Sequence changes in an antibody Fv designed against a lipoyl-binding domain

The target was a lipoyl-binding domain-containing protein from a Candidatus Acetothermia bacterium, possibly a single domain of it. The site spanned strands and adjoining loops, where charged and hydrophobic side chains lay close together. All structures and effects on binding described here were computed rather than measured.

Target sequence: MSEENDKYLHLPDLGEVDEVTIVEWLKGEGESFAVGDDLVEVETEKTTFIVDAPAAGRIERILRRAGEKACTGDRLAELTSQL

Starting Fv: VH: EVQLQESGPSLVKPSQTLSLTCSVTGDSVSRHSWSWIRKFPGNKLEYMGYIRSSGSTDYHPSLKSRISITRDTSKNQYYLQLNSVTTEDTATYYCARRLYSYWGQGTSVTVSS VL: DIVLTQSPATLSVTPGDSVSLSCRASQSIAPFLHWYQQKSHESPRLLIKYASTLVSGIPSRFSGSGSGTDFTLSINSVETEDFGMYFCQQALSAPVTFGGGTKLEIK

The predicted pose of the binder on its target:
Amino acid sequence: MSEENDKYLHLPDLGEVDEVTIVEWLKGEGESFAVGDDLVEVETEKTTFIVDAPAAGRIERILRRAGEKACTGDRLAELTSQL
Amino acid sequence: EVQLQESGPSLVKPSQTLSLTCSVTGDSVSRHSWSWIRKFPGNKLEYMGYIRSSGSTDYHPSLKSRISITRDTSKNQYYLQLNSVTTEDTATYYCARRLYSYWGQGTSVTVSS
Amino acid sequence: DIVLTQSPATLSVTPGDSVSLSCRASQSIAPFLHWYQQKSHESPRLLIKYASTLVSGIPSRFSGSGSGTDFTLSINSVETEDFGMYFCQQALSAPVTFGGGTKLEIK
Repeated sequence: MSEENDKYLHLPDLGEVDEVTIVEWLKGEGESFAVGDDLVEVETEKTTFIVDAPAAGRIERILRRAGEKACTGDRLAELTSQL
Repeated sequence: EVQLQESGPSLVKPSQTLSLTCSVTGDSVSRHSWSWIRKFPGNKLEYMGYIRSSGSTDYHPSLKSRISITRDTSKNQYYLQLNSVTTEDTATYYCARRLYSYWGQGTSVTVSS
Repeated sequence: DIVLTQSPATLSVTPGDSVSLSCRASQSIAPFLHWYQQKSHESPRLLIKYASTLVSGIPSRFSGSGSGTDFTLSINSVETEDFGMYFCQQALSAPVTFGGGTKLEIK
């Protein structure tokens, strides 16, 4: 288990997408989430995606807010693991 | 309104591959994670695995050697393949959005010779 | 794997009774516990998430409580549509697991 993946939510590789725009956070700072919970909706020029929780945890700090852009692998939020 | 519908054979012989389809309407398969869950005789539920919006998968460790979950975004469907089935795989199989919301009706599968 | 033990296995009641269903976890999981209802010939329906948060559209007679390893689903004044199976589910860590269920049946 990587410490980087334990501490941060990253934008996953979505295929032929260079850049996304953050649409909406579905969990706020200080909010807990379970495995598989929806965390943030992002959009490309053609469609939207939901980034889900890989493990239970809590949002410490949002690093890319609604309206901001992100690329594959960018840190979207700082997390606290609940394991 | 999101709806999920399982389809596939109701009877599979031991050692064969069980193949099920989940058809999704009212939402895009590419937007969310999608899971397969089964309910055994005696009402025991088992999470089997899921496919994320990224396309990556996560499987229950006990099934990892014989399970495959895939999707076809053009048909708005995702699939379960379970290899080398035995009578212990007899169950009702459900598809669901994420791990716990919007479940399908379930499809009953019997593994018997 | 985290084991969830539900008790009792069967609970027979008359409509109007108030009941409590127990779910015990093999390790601390609070608040990452969810409750489902499954009626005959239906798919499971989420009732309570995060141990105590009532899902939108679920009647207020359902409530959840508990911490650590011990969780309770309460139904105040059971109605005839409430009979069926009730399952708890932990979502702290993969693989996610379910309890064995409690059957709520008419006396």

Numbering is sequential along each chain and follows no antibody scheme. Residues without a heavy-chain or light-chain label belong to the target. Each variant was made from, and compared with, the best design up to that point, termed the parent sequence.

(1) The first variant changed H to T at heavy-chain position 32 (CDR-H1) and S to R at heavy-chain position 53 (CDR-H2). The starting Fv could not be placed reliably on the target, so its contacts were unknown. The pair was predicted to reduce affinity. The variant's placement was also uncertain, leaving no structural explanation.

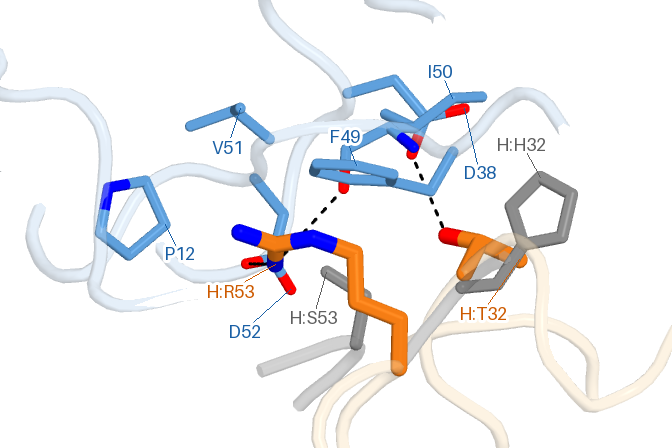
Heavy-chain H to T at position 32 and S to R at position 53, with old side chains in gray, new ones in orange and target residues, including F49, I50 and D52, in blue. These views use one predicted model apiece and draw its polar contacts as dashes; the text counts only contacts that most of the models share.

(2) S was changed to G at heavy-chain position 33 (CDR-H1) and S to V at heavy-chain position 53, again with no known prior contacts. Once both changes were made, the Fv was expected to grip more loosely than the parent sequence. No dependable binding mode emerged to show why.

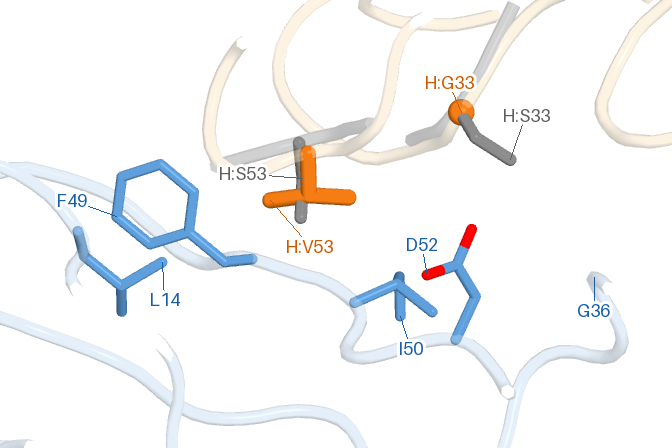
Heavy-chain S to G at position 33 and S to V at position 53, with target G36, F49 and D52.

(3) R was changed to S at heavy-chain position 98 (CDR-H3) and A to L at light-chain position 94 (CDR-L3), neither having assignable contacts. With these changes, predicted binding improved greatly, and the variant became the parent sequence. In a now well-defined complex, the serine hydrogen-bonded to the G36 backbone and the leucine rested against V35. Removing a long side chain may have let this target loop approach, while leucine offered it more hydrophobic surface, but the contributions were not separated.

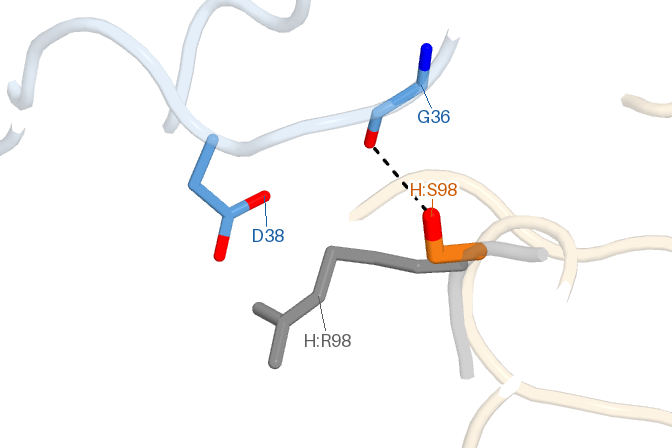
Heavy-chain R to S at position 98, with target G36 and D38.

(4) S was changed to R at heavy-chain position 53 and Y to R at light-chain position 50 (CDR-L2). The serine had touched F49 and hydrogen-bonded to the I50 backbone, and the tyrosine had hydrogen-bonded to K27 and D37. The prediction classed the pair as strongly affinity-reducing. The complex was no longer well defined. Arginine may have crowded the target strand at the first position or been repelled by K27 at the second.

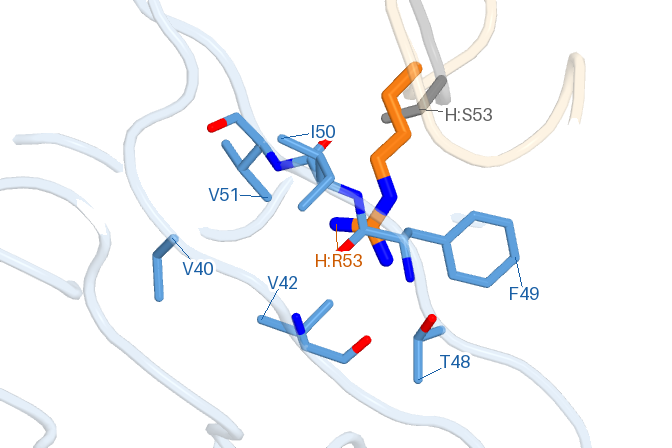
Heavy-chain S to R at position 53, overlaid on the parent pose, with target T48, F49, I50 and V51.

(5) S was changed to Y at heavy-chain position 53, beside F49 and I50, and L to F at light-chain position 92 (CDR-L3), where leucine had touched L83 and shared a backbone hydrogen bond with A56. Once these were in place, the modelled grip loosened. The tyrosine reached P12, L14 and F49 through D52 but lacked serine's bond to I50, while the phenylalanine kept leucine's contacts. Broader contact perhaps failed to offset the lost bond or the added bulk.

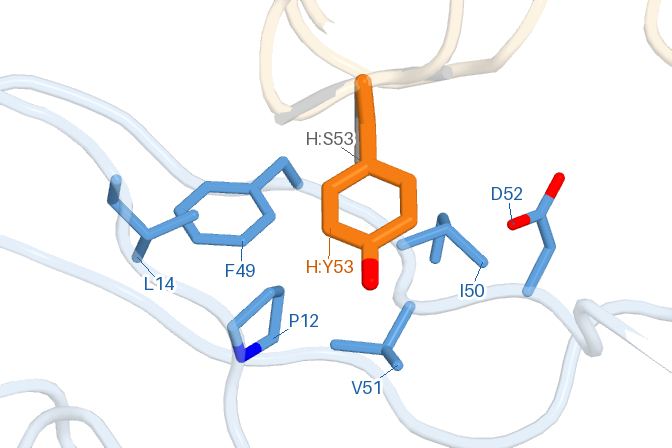
Heavy-chain S to Y at position 53, with target P12, L14 and F49 through D52.

(6) F was changed to V at light-chain position 32 (CDR-L1), where the ring had covered S32, F33, A34, A56 and Q82, and L to F at light-chain position 92, beside A56 and L83. With this pair, predicted binding weakened sharply. Valine reached only A34, which suggested that it was too small for the patch, although the second change may have shared the cost.

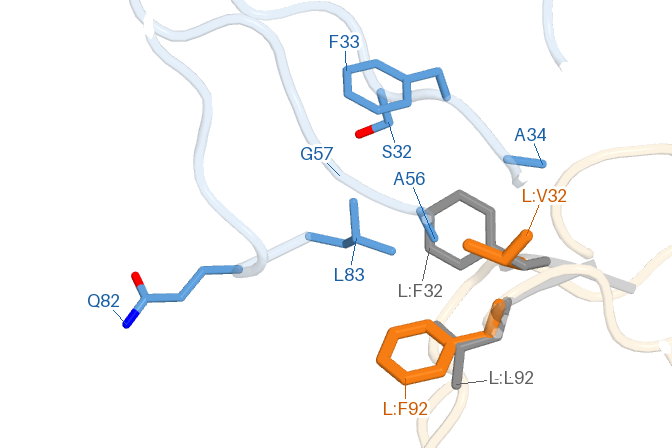
Light-chain F to V at position 32 and L to F at position 92, with target F33, A34, A56 and L83.

(7) S was changed to F at heavy-chain position 54 (CDR-H2) and L to H at heavy-chain position 99 (CDR-H3). The serine had lain against P12, and the leucine against V35 and G36. The computed effect was a reduction in affinity. Phenylalanine kept P12 and added F49, but histidine only grazed D37 and D38, and heavy-chain S98 lost its bond to G36. Losing nonpolar cover over V35 was a plausible cause.

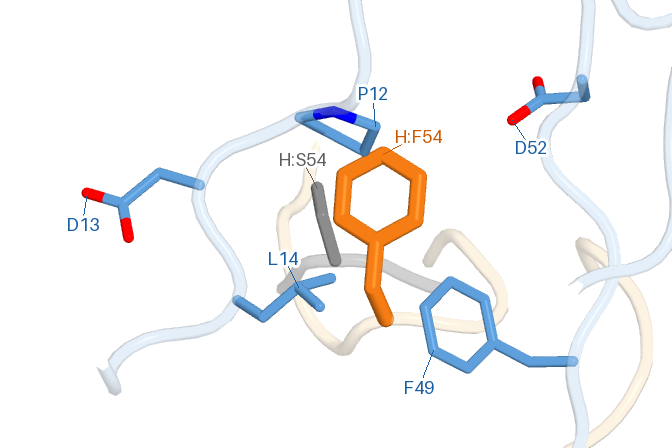
Heavy-chain S to F at position 54, with target P12, L14 and F49.

(8) S was changed to D at heavy-chain position 30 (CDR-H1), which had brushed F49, and L to W at light-chain position 92, which had contacted A56 and L83. So altered, the Fv was expected to hold the target far more loosely. Aspartate remained peripheral, while tryptophan kept the earlier contacts and added packing against A56. The contacts did not explain the loss.

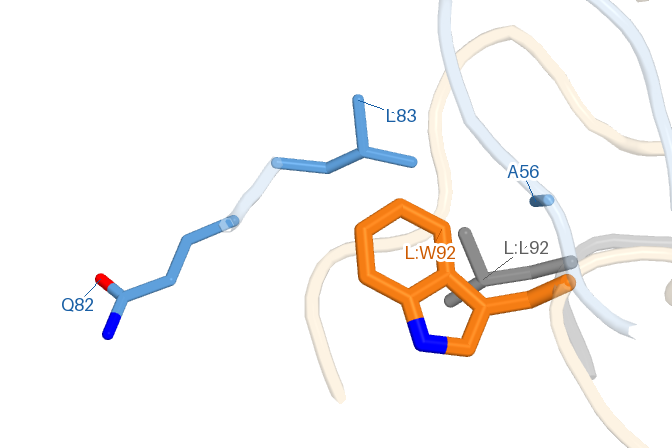
Light-chain L to W at position 92, with target A56, Q82 and L83.

(9) Y was changed to D at heavy-chain position 50 (CDR-H2), which had made only glancing contact with D52 and A53. With this single change, predicted binding weakened greatly. Aspartate made no lasting contact. Placing a carboxylate near D52, with the repulsion this implies, probably mattered more than removing the ring.

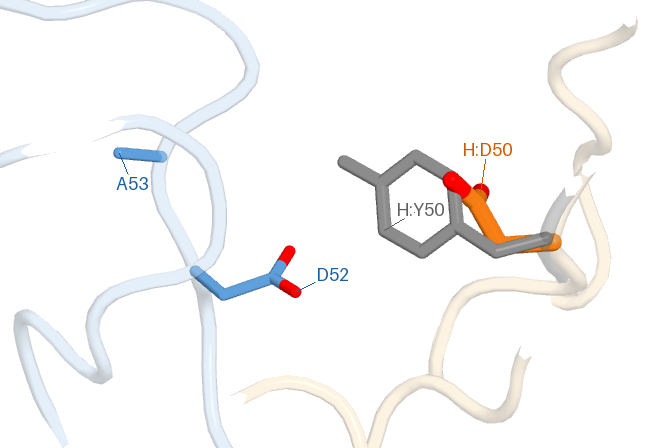
Heavy-chain Y to D at position 50, with target D52 and A53.

(10) R was changed to K at heavy-chain position 31 (CDR-H1) and S to K at heavy-chain position 33. The arginine had formed a salt bridge with E41, a hydrogen bond to T48, and both packing and a backbone bond with I50; the serine had hydrogen-bonded to D52. The pair was predicted to be strongly affinity-reducing. The Fv could no longer be placed reliably. Lysine keeps arginine's charge but lacks its hydrogen-bonding geometry, and may also have been too long to replace serine.

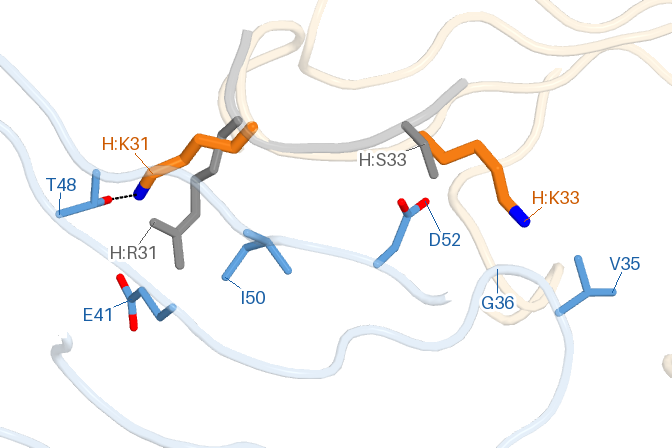
Heavy-chain R to K at position 31 and S to K at position 33, with target E41, T48, I50 and D52.

(11) S was changed to G at heavy-chain position 33 and R to F at heavy-chain position 52 (CDR-H2). The serine had bonded to D52, which the arginine scarcely reached. Once both changes were made, the predicted grip tightened, and this variant became the parent sequence. Glycine bonded to D52 through its backbone, phenylalanine lay against D52 and P54, and heavy-chain H32 gained a hydrogen bond to D38. Aromatic rings pack well against proline, and glycine may have allowed a closer approach.

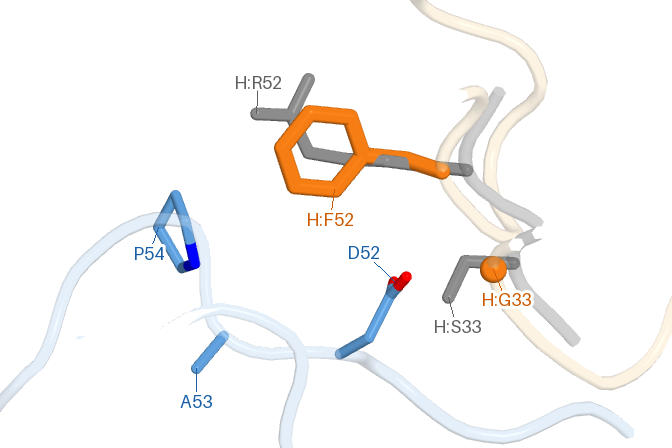
Heavy-chain S to G at position 33 and R to F at position 52, with target D52, A53 and P54.

(12) L was changed to Y at light-chain position 92, where leucine now both packed against A56 and bonded to its backbone. With tyrosine, modelled binding weakened. Only the backbone bond remained. This isolated change, consistent with the phenylalanine and tryptophan variants, suggested that aromatic bulk suited the position poorly.

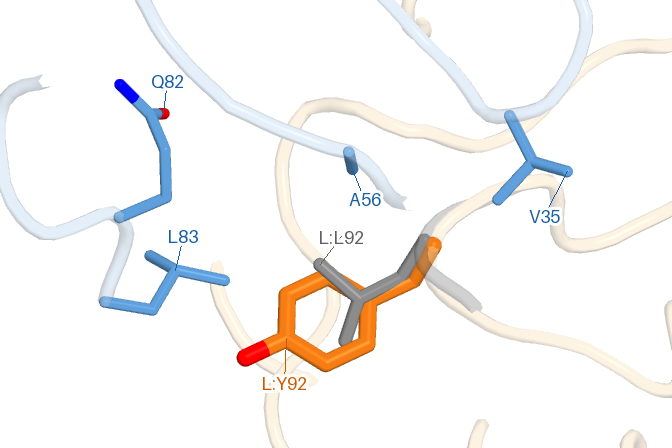
Light-chain L to Y at position 92, with target V35, A56 and L83.

(13) S was changed to T at heavy-chain position 53, which had hydrogen-bonded to I50 and D52, and S back to R at heavy-chain position 98, which had bonded to G36. The computation marked the pair as greatly reducing affinity. No reliable complex remained, as in every design carrying heavy-chain R98. This implicated the arginine without clearing the threonine.

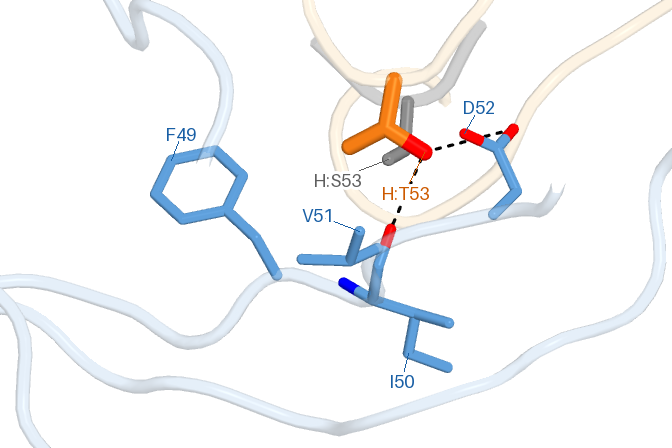
Heavy-chain S to T at position 53, with target F49 through D52.

(14) S was changed to V at heavy-chain position 53, the partner of I50 and D52, and A to D at light-chain position 30 (CDR-L1), which had no persistent contact. Thus modified, the Fv was expected to grip more tightly, and it became the parent sequence. Valine gave up the hydroxyl bonds but packed against F49, I50 and D52 and kept its backbone bond to D52, while aspartate found no stable partner. Compact hydrophobic packing was a likely reason, though dependent on context, since variant 2 had included this valine and fared worse than the starting Fv.

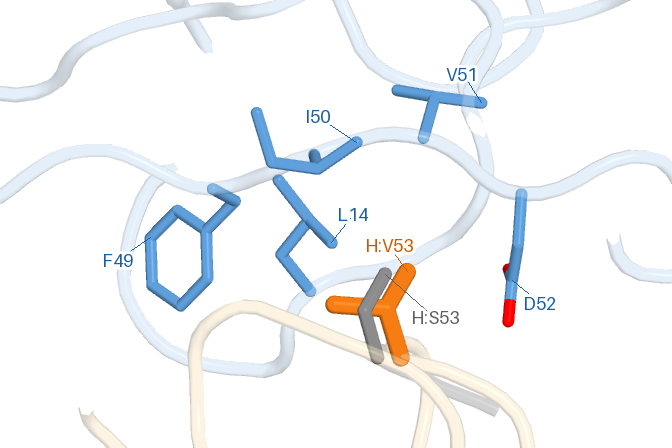
Heavy-chain S to V at position 53, with target L14, F49, I50 and D52.

(15) F was changed back to R at heavy-chain position 52 and Y to L at heavy-chain position 100 (CDR-H3). The phenylalanine had covered D52 and P54, and the tyrosine had covered A34 and V35 while hydrogen-bonding to the V35 backbone. With these changes, predicted binding weakened. Neither new residue held a contact, so both rings had probably been useful, and arginine formed no salt bridge despite the nearby D52.

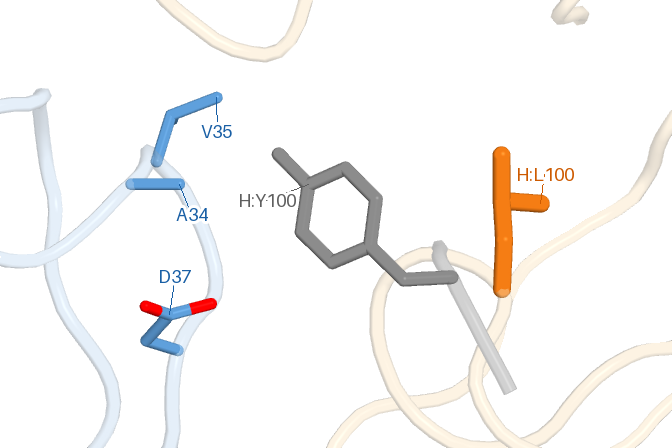
Heavy-chain Y to L at position 100, with target A34, V35 and D37.

(16) P was changed to E at light-chain position 31 (CDR-L1), where proline had made no sustained contact. The change was predicted to enhance affinity and was carried into the parent sequence. Glutamate hydrogen-bonded to S32 and formed a salt bridge with R58. Although the target was acidic overall, an added negative charge apparently helped where it met a basic partner.

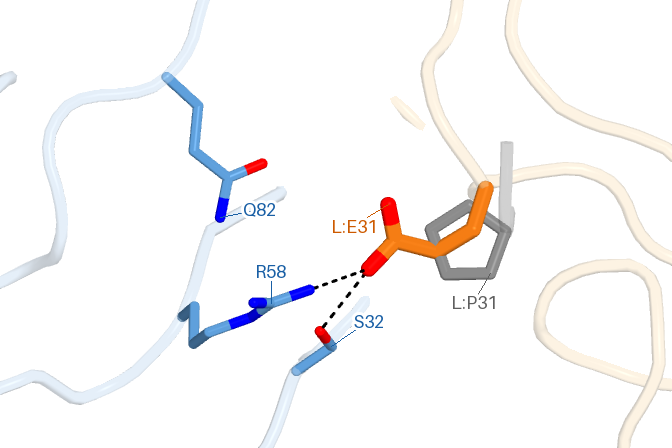
Light-chain P to E at position 31, with target S32, R58 and Q82.

(17) Y was changed to N at heavy-chain position 50, which had packed against and hydrogen-bonded to D52, and D to Y at light-chain position 30, which had skimmed Q82 and L83. Once both changes were made, the modelled grip was about as tight as before, and the parent sequence was retained. Asparagine lost contact, while the new tyrosine met L83, so loss and gain may have cancelled. Tolerance of a neutral amide also fitted charge repulsion as the explanation for variant 9.

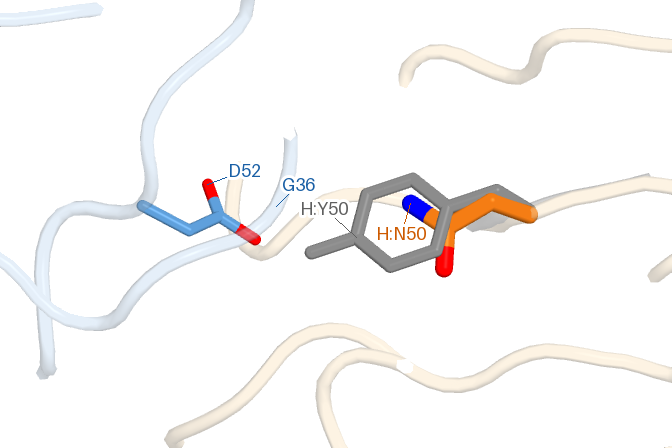
Heavy-chain Y to N at position 50, with target G36 and D52.

The best design overall was variant 16, predicted to bind far better than the starting Fv. It had acquired heavy-chain G33, F52, V53 and S98 and light-chain D30, E31 and L94.

Final Fv: VH: EVQLQESGPSLVKPSQTLSLTCSVTGDSVSRHGWSWIRKFPGNKLEYMGYIFVSGSTDYHPSLKSRISITRDTSKNQYYLQLNSVTTEDTATYYCARSLYSYWGQGTSVTVSS VL: DIVLTQSPATLSVTPGDSVSLSCRASQSIDEFLHWYQQKSHESPRLLIKYASTLVSGIPSRFSGSGSGTDFTLSINSVETEDFGMYFCQQALSLPVTFGGGTKLEIK

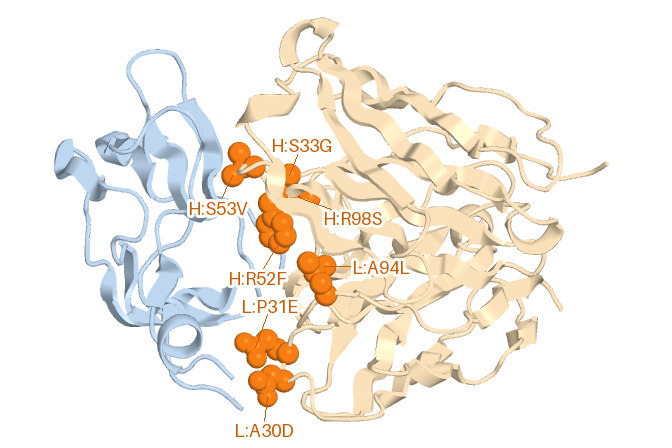
The final complex, with the target in pale blue, the Fv in pale orange and side chains differing from the start as orange spheres.

The predictions favored a binder that surrounded V35 with hydrophobic side chains, namely heavy-chain L99 and Y100 and light-chain L94, with a small residue at heavy-chain position 98. Along the target stretch from T48 to P54, they favored heavy-chain R31, which also paired with E41, together with glycine, an aromatic ring and a compact hydrophobic residue at heavy-chain positions 33, 52 and 53, respectively. The rings of light-chain F32 and Y50 covered the region around F33, the backbones of light-chain A91 and L92 bonded to V35 and A56, and salt bridges joined heavy-chain R97 to D38 and light-chain E31 to R58. Single changes argued against aspartate at heavy-chain position 50 and tyrosine at light-chain position 92. Less certainly, because the changes were paired, the predictions disfavored other aromatics at that light-chain position, long basic residues at heavy-chain positions 33, 53 and 98, and loss of the rings at light-chain position 32 and heavy-chain positions 52 and 100.